Tuning a minibinder against a Salinibacter ruber chromosome partitioning protein

The target, a chromosome partitioning protein from Salinibacter ruber or possibly one domain of it: MPTVVSVLNQKGGSGKSTLTTNLAHAFEMEGHSAEILDGDSQRTVTEWGKLASKAMPTVTPTTAPTVEEDAEAAPSSVVFIDGAPAHDTLNVRAMKLSDLVLIPVRASGPDVWSSEDLLGSIQTRRDQTGEPRAAFVVSQQIARTNLASEIGDVLDTYSLPTLEERTNHRVAYAEALSSGTTVLDMPGAKKAEDEIRRIAQQSLQLLRRTDE

The starting design, a 75-residue minibinder: SLHRPLTEEEIEIVDGIMLGIFKTAYKLHPEYGKKHPKKFDQVWDAIDDATELPTVGNFLNVLKRFAELLEAIAQ

Backbone model:
Amino acid sequence: MPTVVSVLNQKGGSGKSTLTTNLAHAFEMEGHSAEILDGDSQRTVTEWGKLASKAMPTVTPTTAPTVEEDAEAAPSSVVFIDGAPAHDTLNVRAMKLSDLVLIPVRASGPDVWSSEDLLGSIQTRRDQTGEPRAAFVVSQQIARTNLASEIGDVLDTYSLPTLEERTNHRVAYAEALSSGTTVLDMPGAKKAEDEIRRIAQQSLQLLRRTDE
Amino acid sequence: SLHRPLTEEEIEIVDGIMLGIFKTAYKLHPEYGKKHPKKFDQVWDAIDDATELPTVGNFLNVLKRFAELLEAIAQ
């Protein structure tokens, strides 16, 4: 059974596909084979994968009925699951498979409200099994606003940690997604690359912890 | 003034323009990046600066650095 990392939020536009593609590539650069199961019915990551070179993580579409079988059949040591952008049994099934759940939330909006049912399911599962590990990732931060500190205060009211590293709003992320590449492999994307590498390191640290 | 922050509506428009500039520079980079490395770096840096601090002046600098890159390539 591979290590499973799910990227889940039940609100569209939270940065799930961007985080999923860039983190999967960053995990490979850290020495872990990685692939992506695309659970989003819009198939954004699947289309990214059609444009991607063979150096990029492989992408396979998945569905709620098949996600467990698709993850088990994956040859990579790490499987990323890009979740559905709305209430969907895929997200609960993916969560139950996961060693780590990352929950991207925008700095500018209260995305977390849309995911409160999912957060409750995570907590119930953790109370019963001790799994999965889970963390918020603040995304699409715009400098010179007070929203970054305000979202931190809101997220602190939940029982899950928030990663110290965040993504900022950057045009490089949009170009990478549309071009079948990642910010790790683009000239001109150094600041985006640095953010993603730090988030990947924090994610790997969460996966290595054995005591909860 | 050049220090004026862009409004939210202006930021949306400027982001679209900066994405187009980034895409163009990215497509030119395989052929011209080694010939003009500092000109490309100035475009990347200008885009990052305008994204992190969206002011009139920072956006105008994106346009300036992009024009300088295109001039260098045209020679």

The site centers on a target helix bearing Val171, Ala172 and Glu175, with His169 and Arg170 in the loop just before it. Nearby lie a loop containing Met186, Pro187 and Gly188, the helical Lys191, and another loop containing Ile142 and Arg144. The binder faces this surface with two helices and the loop after the second.

All structures and binding outcomes here come from computation, not measurement. Each step mutates the template, meaning the best design so far, which at first is the starting design.

Does Phe22Ile outperform the template in predicted binding? Phe22, on the binder's first helix, rests against the target's Val171, Ala172, Glu175, Met186 and Gly188. The variant is predicted to underperform, and it has no reliable modelled position on the target. Isoleucine is still hydrophobic, but it probably cannot cover the same surface as a flat phenyl ring.

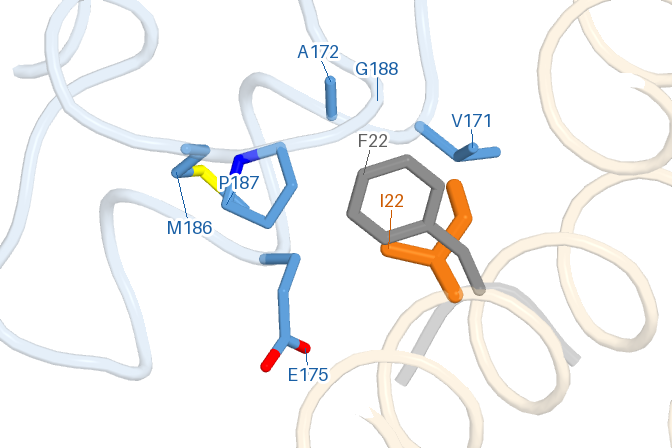
Phe22Ile overlaid on the template's pose near target Val171, Glu175 and Met186, with the old side chain gray, the new one orange and target residues blue. Only one of the repeated predictions is pictured each time, with dashes for its possible hydrogen bonds; the description keeps to bonds found in a majority of the models.

Does Phe22Met retain, exceed or fall short of the template's computed binding? It replaces the same ring, between the target's Val171 and Met186, with a flexible chain. The variant falls short in the prediction, again without a dependable placement. Methionine has more reach than isoleucine, which suggests that reach and oiliness cannot stand in for the ring's shape.

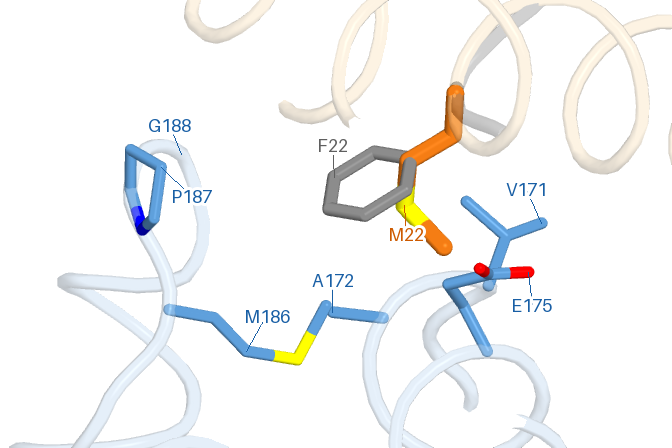
Phe22Met overlaid on the template's pose, with target Val171, Ala172, Glu175 and Met186.

Is Phe22Trp predicted to bind better or worse than the template? This mutation keeps an aromatic group where phenylalanine meets the target's helix and the loop around Gly188. Predicted binding is worse, and the arrangement of the complex is uncertain. The larger indole may be too much for a space that suits a single ring.

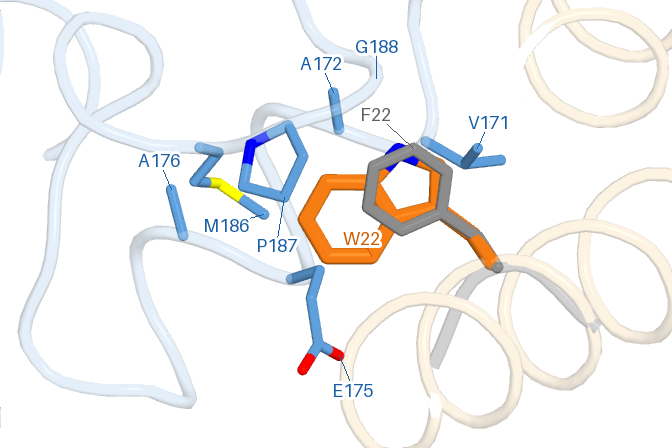
Phe22Trp overlaid on the template's pose, with target Val171, Glu175, Ala176 and Met186.

Suppose Asp48Ser were introduced: what would happen? Asp48, on the binder's second helix, forms a salt bridge with the target's Arg170 and lies against Lys191. Binding is expected to weaken, with no clear docking position emerging. Serine can form hydrogen bonds, but it lacks the negative charge that probably matters beside these basic residues.

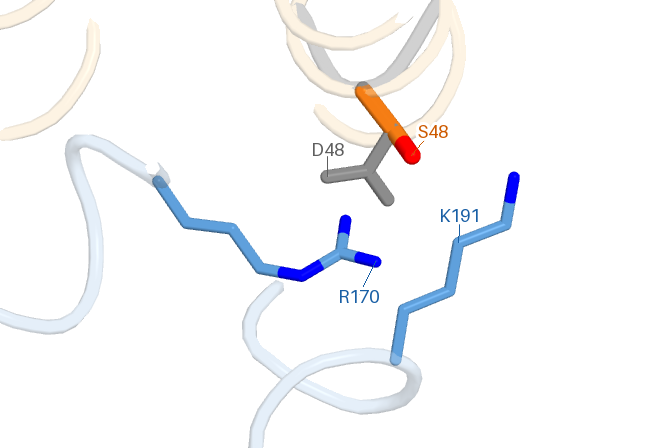
Asp48Ser overlaid on the template's pose, with target Arg170 and Lys191.

Does His29Val outperform the template? His29 sits farther along the binder's first helix and touches the target's Pro187. No, it underperforms in the prediction, which leaves its placement unresolved. Flat rings often stack well against proline, and a short, branched valine may be unable to reproduce that contact.

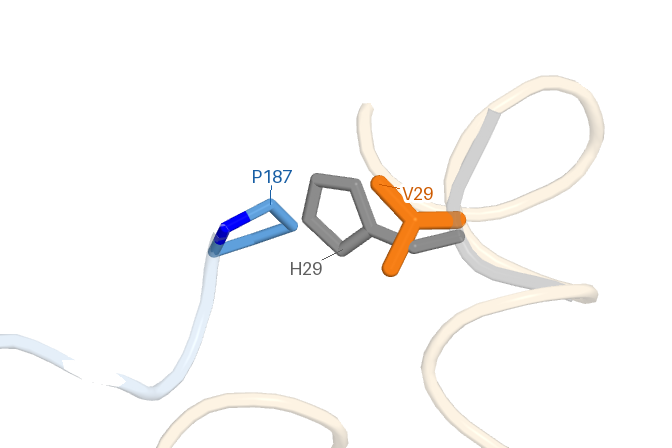
His29Val overlaid on the template's pose, with target Pro187.

Does Phe22Val match, exceed or fall short of the template? Here the ring that spans the target's Val171, Ala172 and Met186 gives way to a compact hydrophobic group. Computed binding falls short, and no trustworthy complex results. Valine is smaller even than isoleucine and presumably leaves much of that patch uncovered.

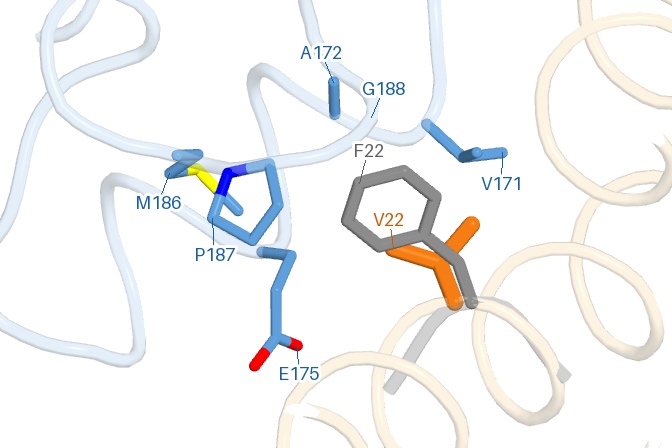
Phe22Val overlaid on the template's pose, with target Val171, Ala172, Met186 and Gly188.

Would Tyr26Trp fare better or worse than the template in predicted binding? Tyr26, a helical turn beyond Phe22 in the binder, leans on the target's Glu175, Met186 and Pro187. It is predicted to fare worse, with too uncertain a pose to assign new contacts. One possibility is that the broad, rigid indole fits awkwardly here while offering no charge to complement Glu175.

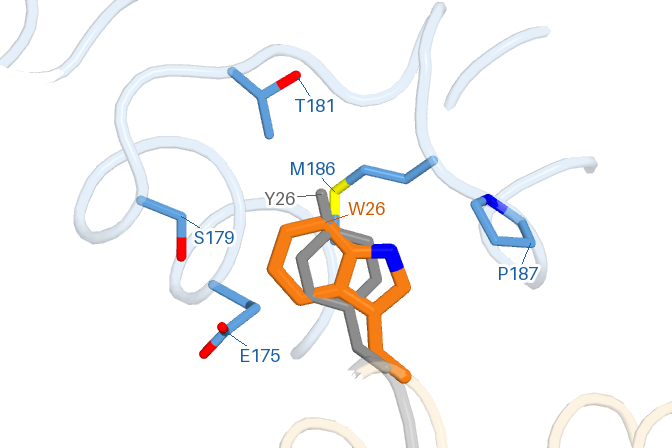
Tyr26Trp with target Glu175, Ser179, Met186 and Pro187.

What would Trp44Gln do to modelled binding? Trp44, on the binder's second helix, covers the target's Pro187 and Gly188. Binding is predicted to weaken, and the variant finds no convincing position. Proline and glycine present a surface that a wide ring can lie against, and a slender, polar glutamine is probably a poor substitute.

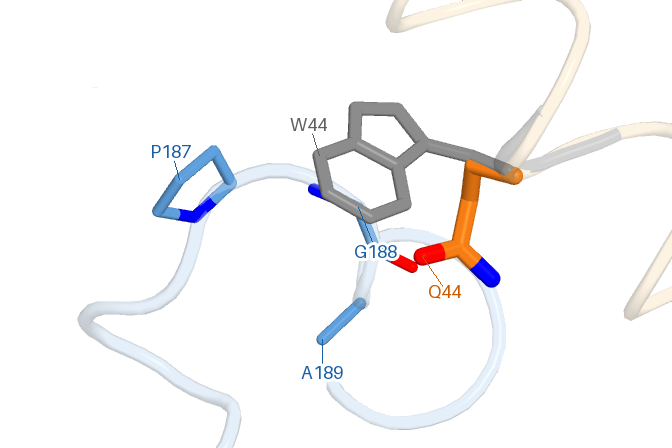
Trp44Gln overlaid on the template's pose, with target Pro187, Gly188 and Ala189.

Can Asp48Gln outperform the template? It puts a longer, neutral amide in place of the binder carboxylate that pairs with the target's Arg170 and touches Lys191. It is predicted to underperform, with its docking left in doubt. Serine and glutamine differ in length but both lack charge, pointing to the lost salt bridge as the likely cost.

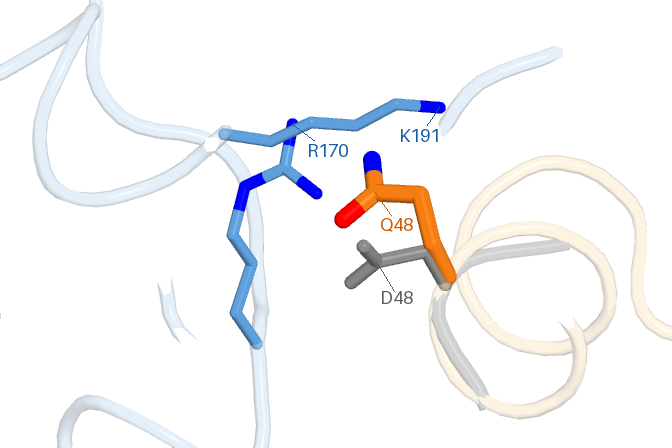
Asp48Gln overlaid on the template's pose, with target Arg170 and Lys191.

Does Leu19Val retain, exceed or fall short of the template's predicted binding? Leu19, on the binder's first helix, makes a hydrophobic contact with the target's Val171. The variant falls short in the prediction and cannot be placed reliably. Valine is a carbon shorter and less comfortable in helices, so either lost reach or a less stable helix could be responsible.

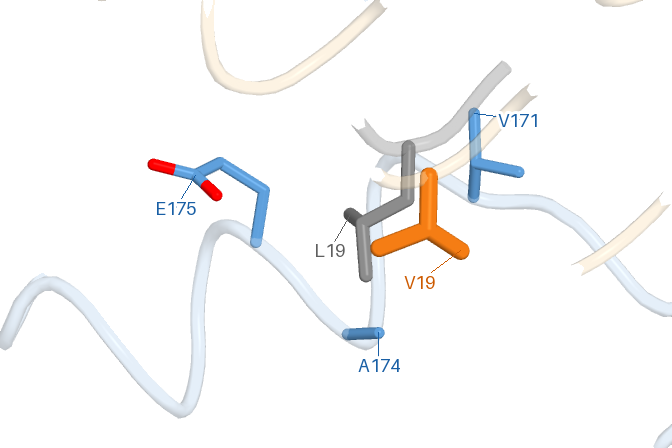
Leu19Val with target Val171, Ala174 and Glu175.

Is Asp15Glu expected to bind better or worse than the template? Asp15, earlier in that binder helix, sits against the target's His169 and hydrogen bonds to it. Neither: predicted binding is about the same, and the template stays unchanged. Glu15 keeps both interactions with His169, suggesting that this spot has room for either acid. Elsewhere, the binder's Lys23 loses its salt bridge to the target's Glu175, with no evident net penalty.

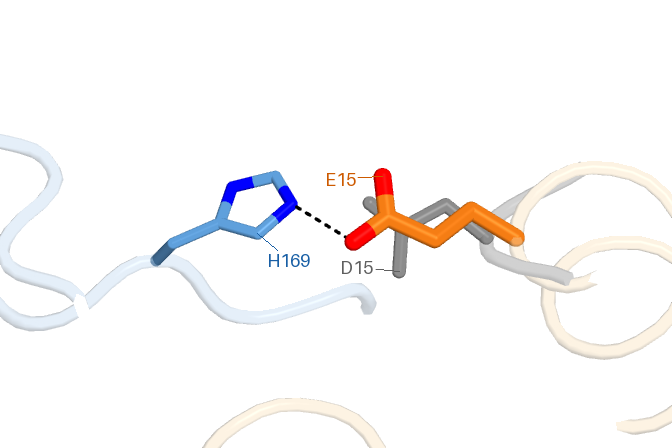
Asp15Glu with target His169.

Suppose the binder carried Phe22Ala: what then? This trims the side chain lying among the target's Val171, Ala172, Glu175, Met186 and Gly188 to a methyl group. Binding is expected to weaken, and there is no well-defined complex. Alanine suits helices, so the missing contact surface is the likelier cause. Smaller, more flexible and larger replacements all point to a close fit for phenylalanine.

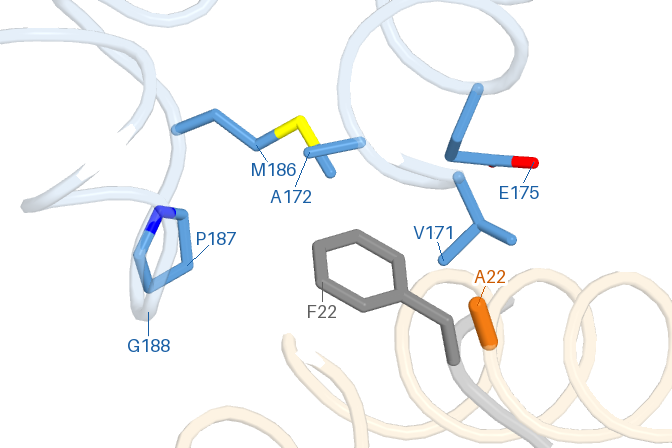
Phe22Ala with target Val171, Ala172, Glu175 and Met186.

Do Ile47Leu and Asp48Tyr together outperform the template? On the binder's second helix, Ile47 only grazes the target's Val171, while Asp48 pairs with Arg170 and contacts Lys191. The double mutant is predicted to underperform, and its position is uncertain. Losing the acid again is a plausible reason, but the effects of tyrosine's bulk and of the leucine cannot be separated from it.

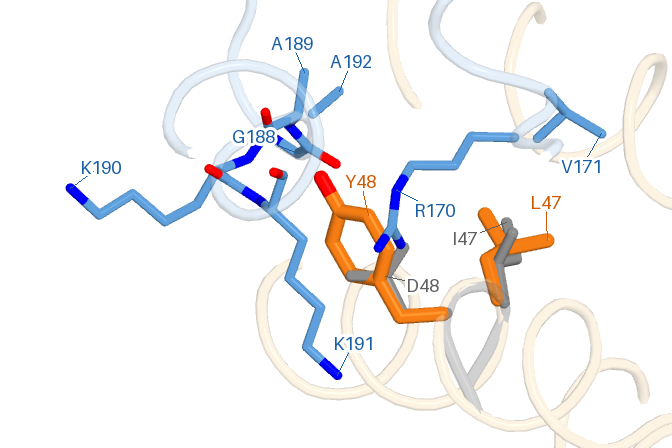
Ile47Leu and Asp48Tyr overlaid on the template's pose, with target Arg170, Val171 and Lys191.

Does Trp44Tyr with Asp48Gln retain, exceed or fall short of the template's computed binding? The binder's Trp44 lies over the target's Pro187 and Gly188, and Asp48 is the partner of Arg170. The pair falls short in the prediction, with no dependable pose. Since Asp48Gln is already a predicted loss alone, all this shows about tyrosine at position 44 is that it does not rescue the variant.

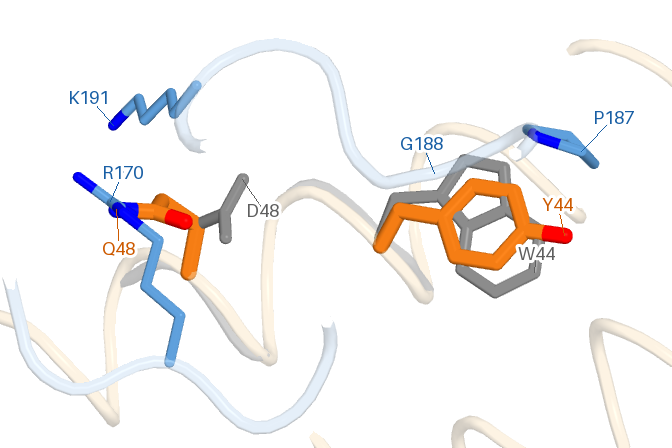
Trp44Tyr and Asp48Gln overlaid on the template's pose, with target Arg170, Pro187, Gly188 and Lys191.

Is Ile11Arg with Leu53Asp predicted to bind better or worse than the template? Ile11, on the binder's first helix, has no consistent contact with the target, and Leu53, in the loop after the second helix, rests against the target's Arg144. Predicted binding is better, and the template takes on both mutations.

Asp53 stays against Arg144 and adds a salt bridge, while Arg11 just brushes the target's Ile142. The binder's Lys23 loses its salt bridge with Glu175. Giving Arg144 an oppositely charged neighbor is an appealing explanation, but neither mutation is tested alone, so the credit belongs to the pair.

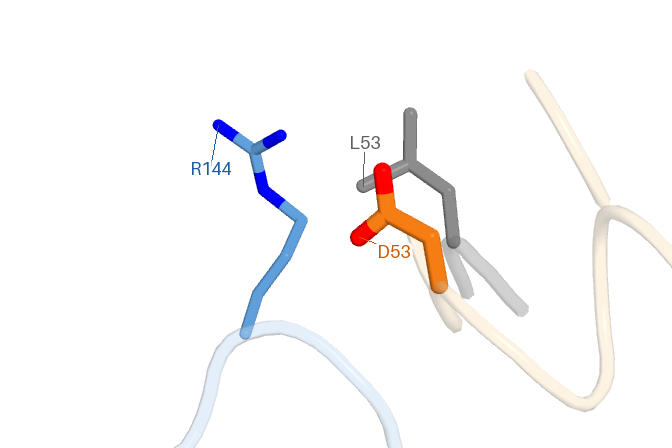
Leu53Asp with target Arg144.

What would happen if Thr51Glu were added? In the new template, Thr51 on the binder's second helix touches the target's His169 and hydrogen bonds to its backbone. Binding is predicted to improve greatly, and Glu51 joins the template.

The longer side chain trades His169 for contact with Arg170 and a hydrogen bond to the backbone of Val171. The binder's neighboring Glu52 also gains contact with Lys191. Val171 lies at the start of a target helix, where exposed backbone NH groups welcome a carboxylate, so Glu51 may be capping that helix. The nearby positive charge of Arg170 could help too, although no salt bridge from Glu51 is modelled.

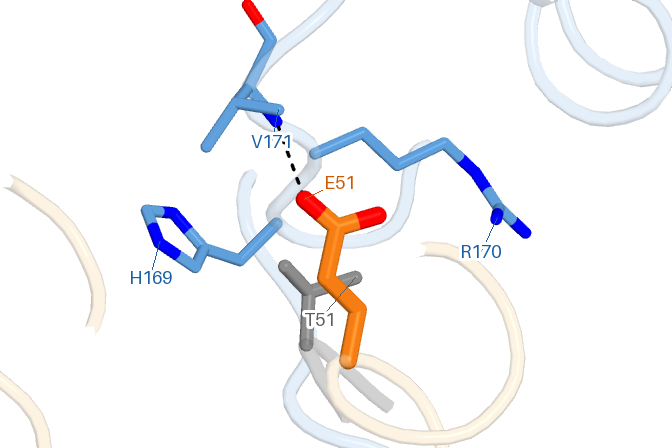
Thr51Glu with target His169, Arg170 and Val171.

Does Tyr26Arg outperform this template? The binder's tyrosine still lies against the target's Glu175, Met186 and Pro187. Yes, the variant is predicted to outperform it by a wide margin, and Arg26 is kept.

Arginine gives up Met186 and Pro187 but stays against Glu175, forming a salt bridge with it and a hydrogen bond to Ser179. Elsewhere, the binder's Pro54 comes into contact with Ile142, and Leu19 loses a contact with Ala174. Taken with the tryptophan result on the earlier template, this suggests that position 26 gains more from complementing polar target groups than from extra aromatic surface. Arg26 also supplies Glu175 with a salt bridge like the one Lys23 had lost.

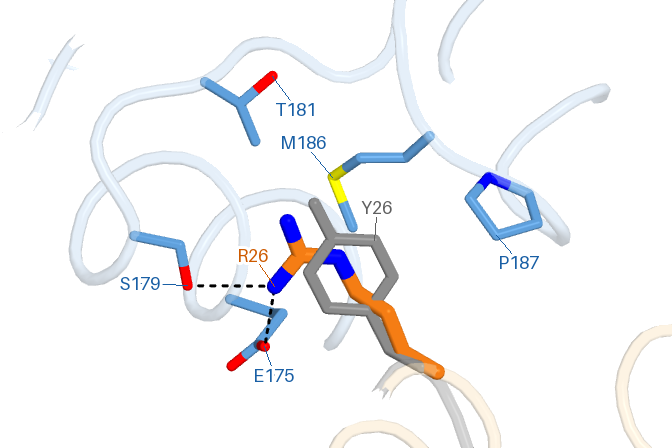
Tyr26Arg with target Glu175, Ser179, Met186 and Pro187.

The best design overall carries Ile11Arg, Tyr26Arg, Thr51Glu and Leu53Asp. Its predicted binding is far better than that of the start, and its interface is modelled with confidence.

The final sequence: SLHRPLTEEEREIVDGIMLGIFKTARKLHPEYGKKHPKKFDQVWDAIDDAEEDPTVGNFLNVLKRFAELLEAIAQ

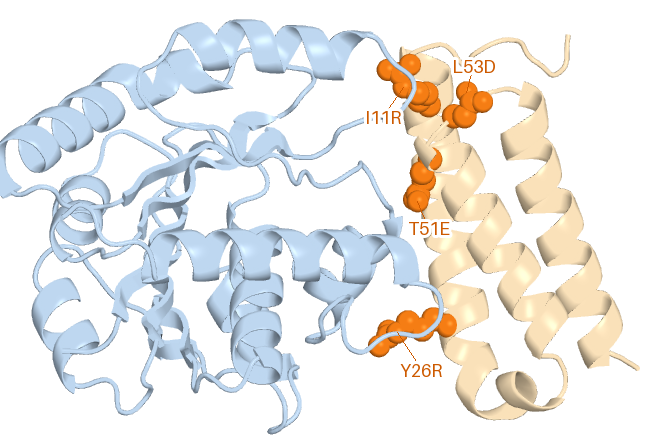
The whole final complex, with the target pale blue, the binder pale orange and the side chains that differ from the start as orange spheres.

For this target, the predictions favor a closely fitted hydrophobic center. That means phenylalanine at binder position 22, between the target's Val171 helix and Met186 loop, and leucine at 19 against Val171. The rings of His29 and Trp44 cover Pro187, with Trp44 extending to Gly188.

Around that center, they favor complementary charges. The binder's Asp48 and Glu52 pair with the target's Arg170, Glu52 also pairs with Lys191, and Glu51 reaches the backbone of Val171. Either acid serves at position 15 beside His169, while arginine at 26 suits Glu175 and Ser179. Arg11 and Asp53 are supported only as a pair. In the final model they touch Ile142 and Arg144 respectively, but the Asp53 salt bridge no longer appears, so it is a less certain feature.

The predictions argue against replacing Phe22, shortening Leu19, removing the rings at 29 or 44, neutralizing Asp48, or putting tryptophan at 26.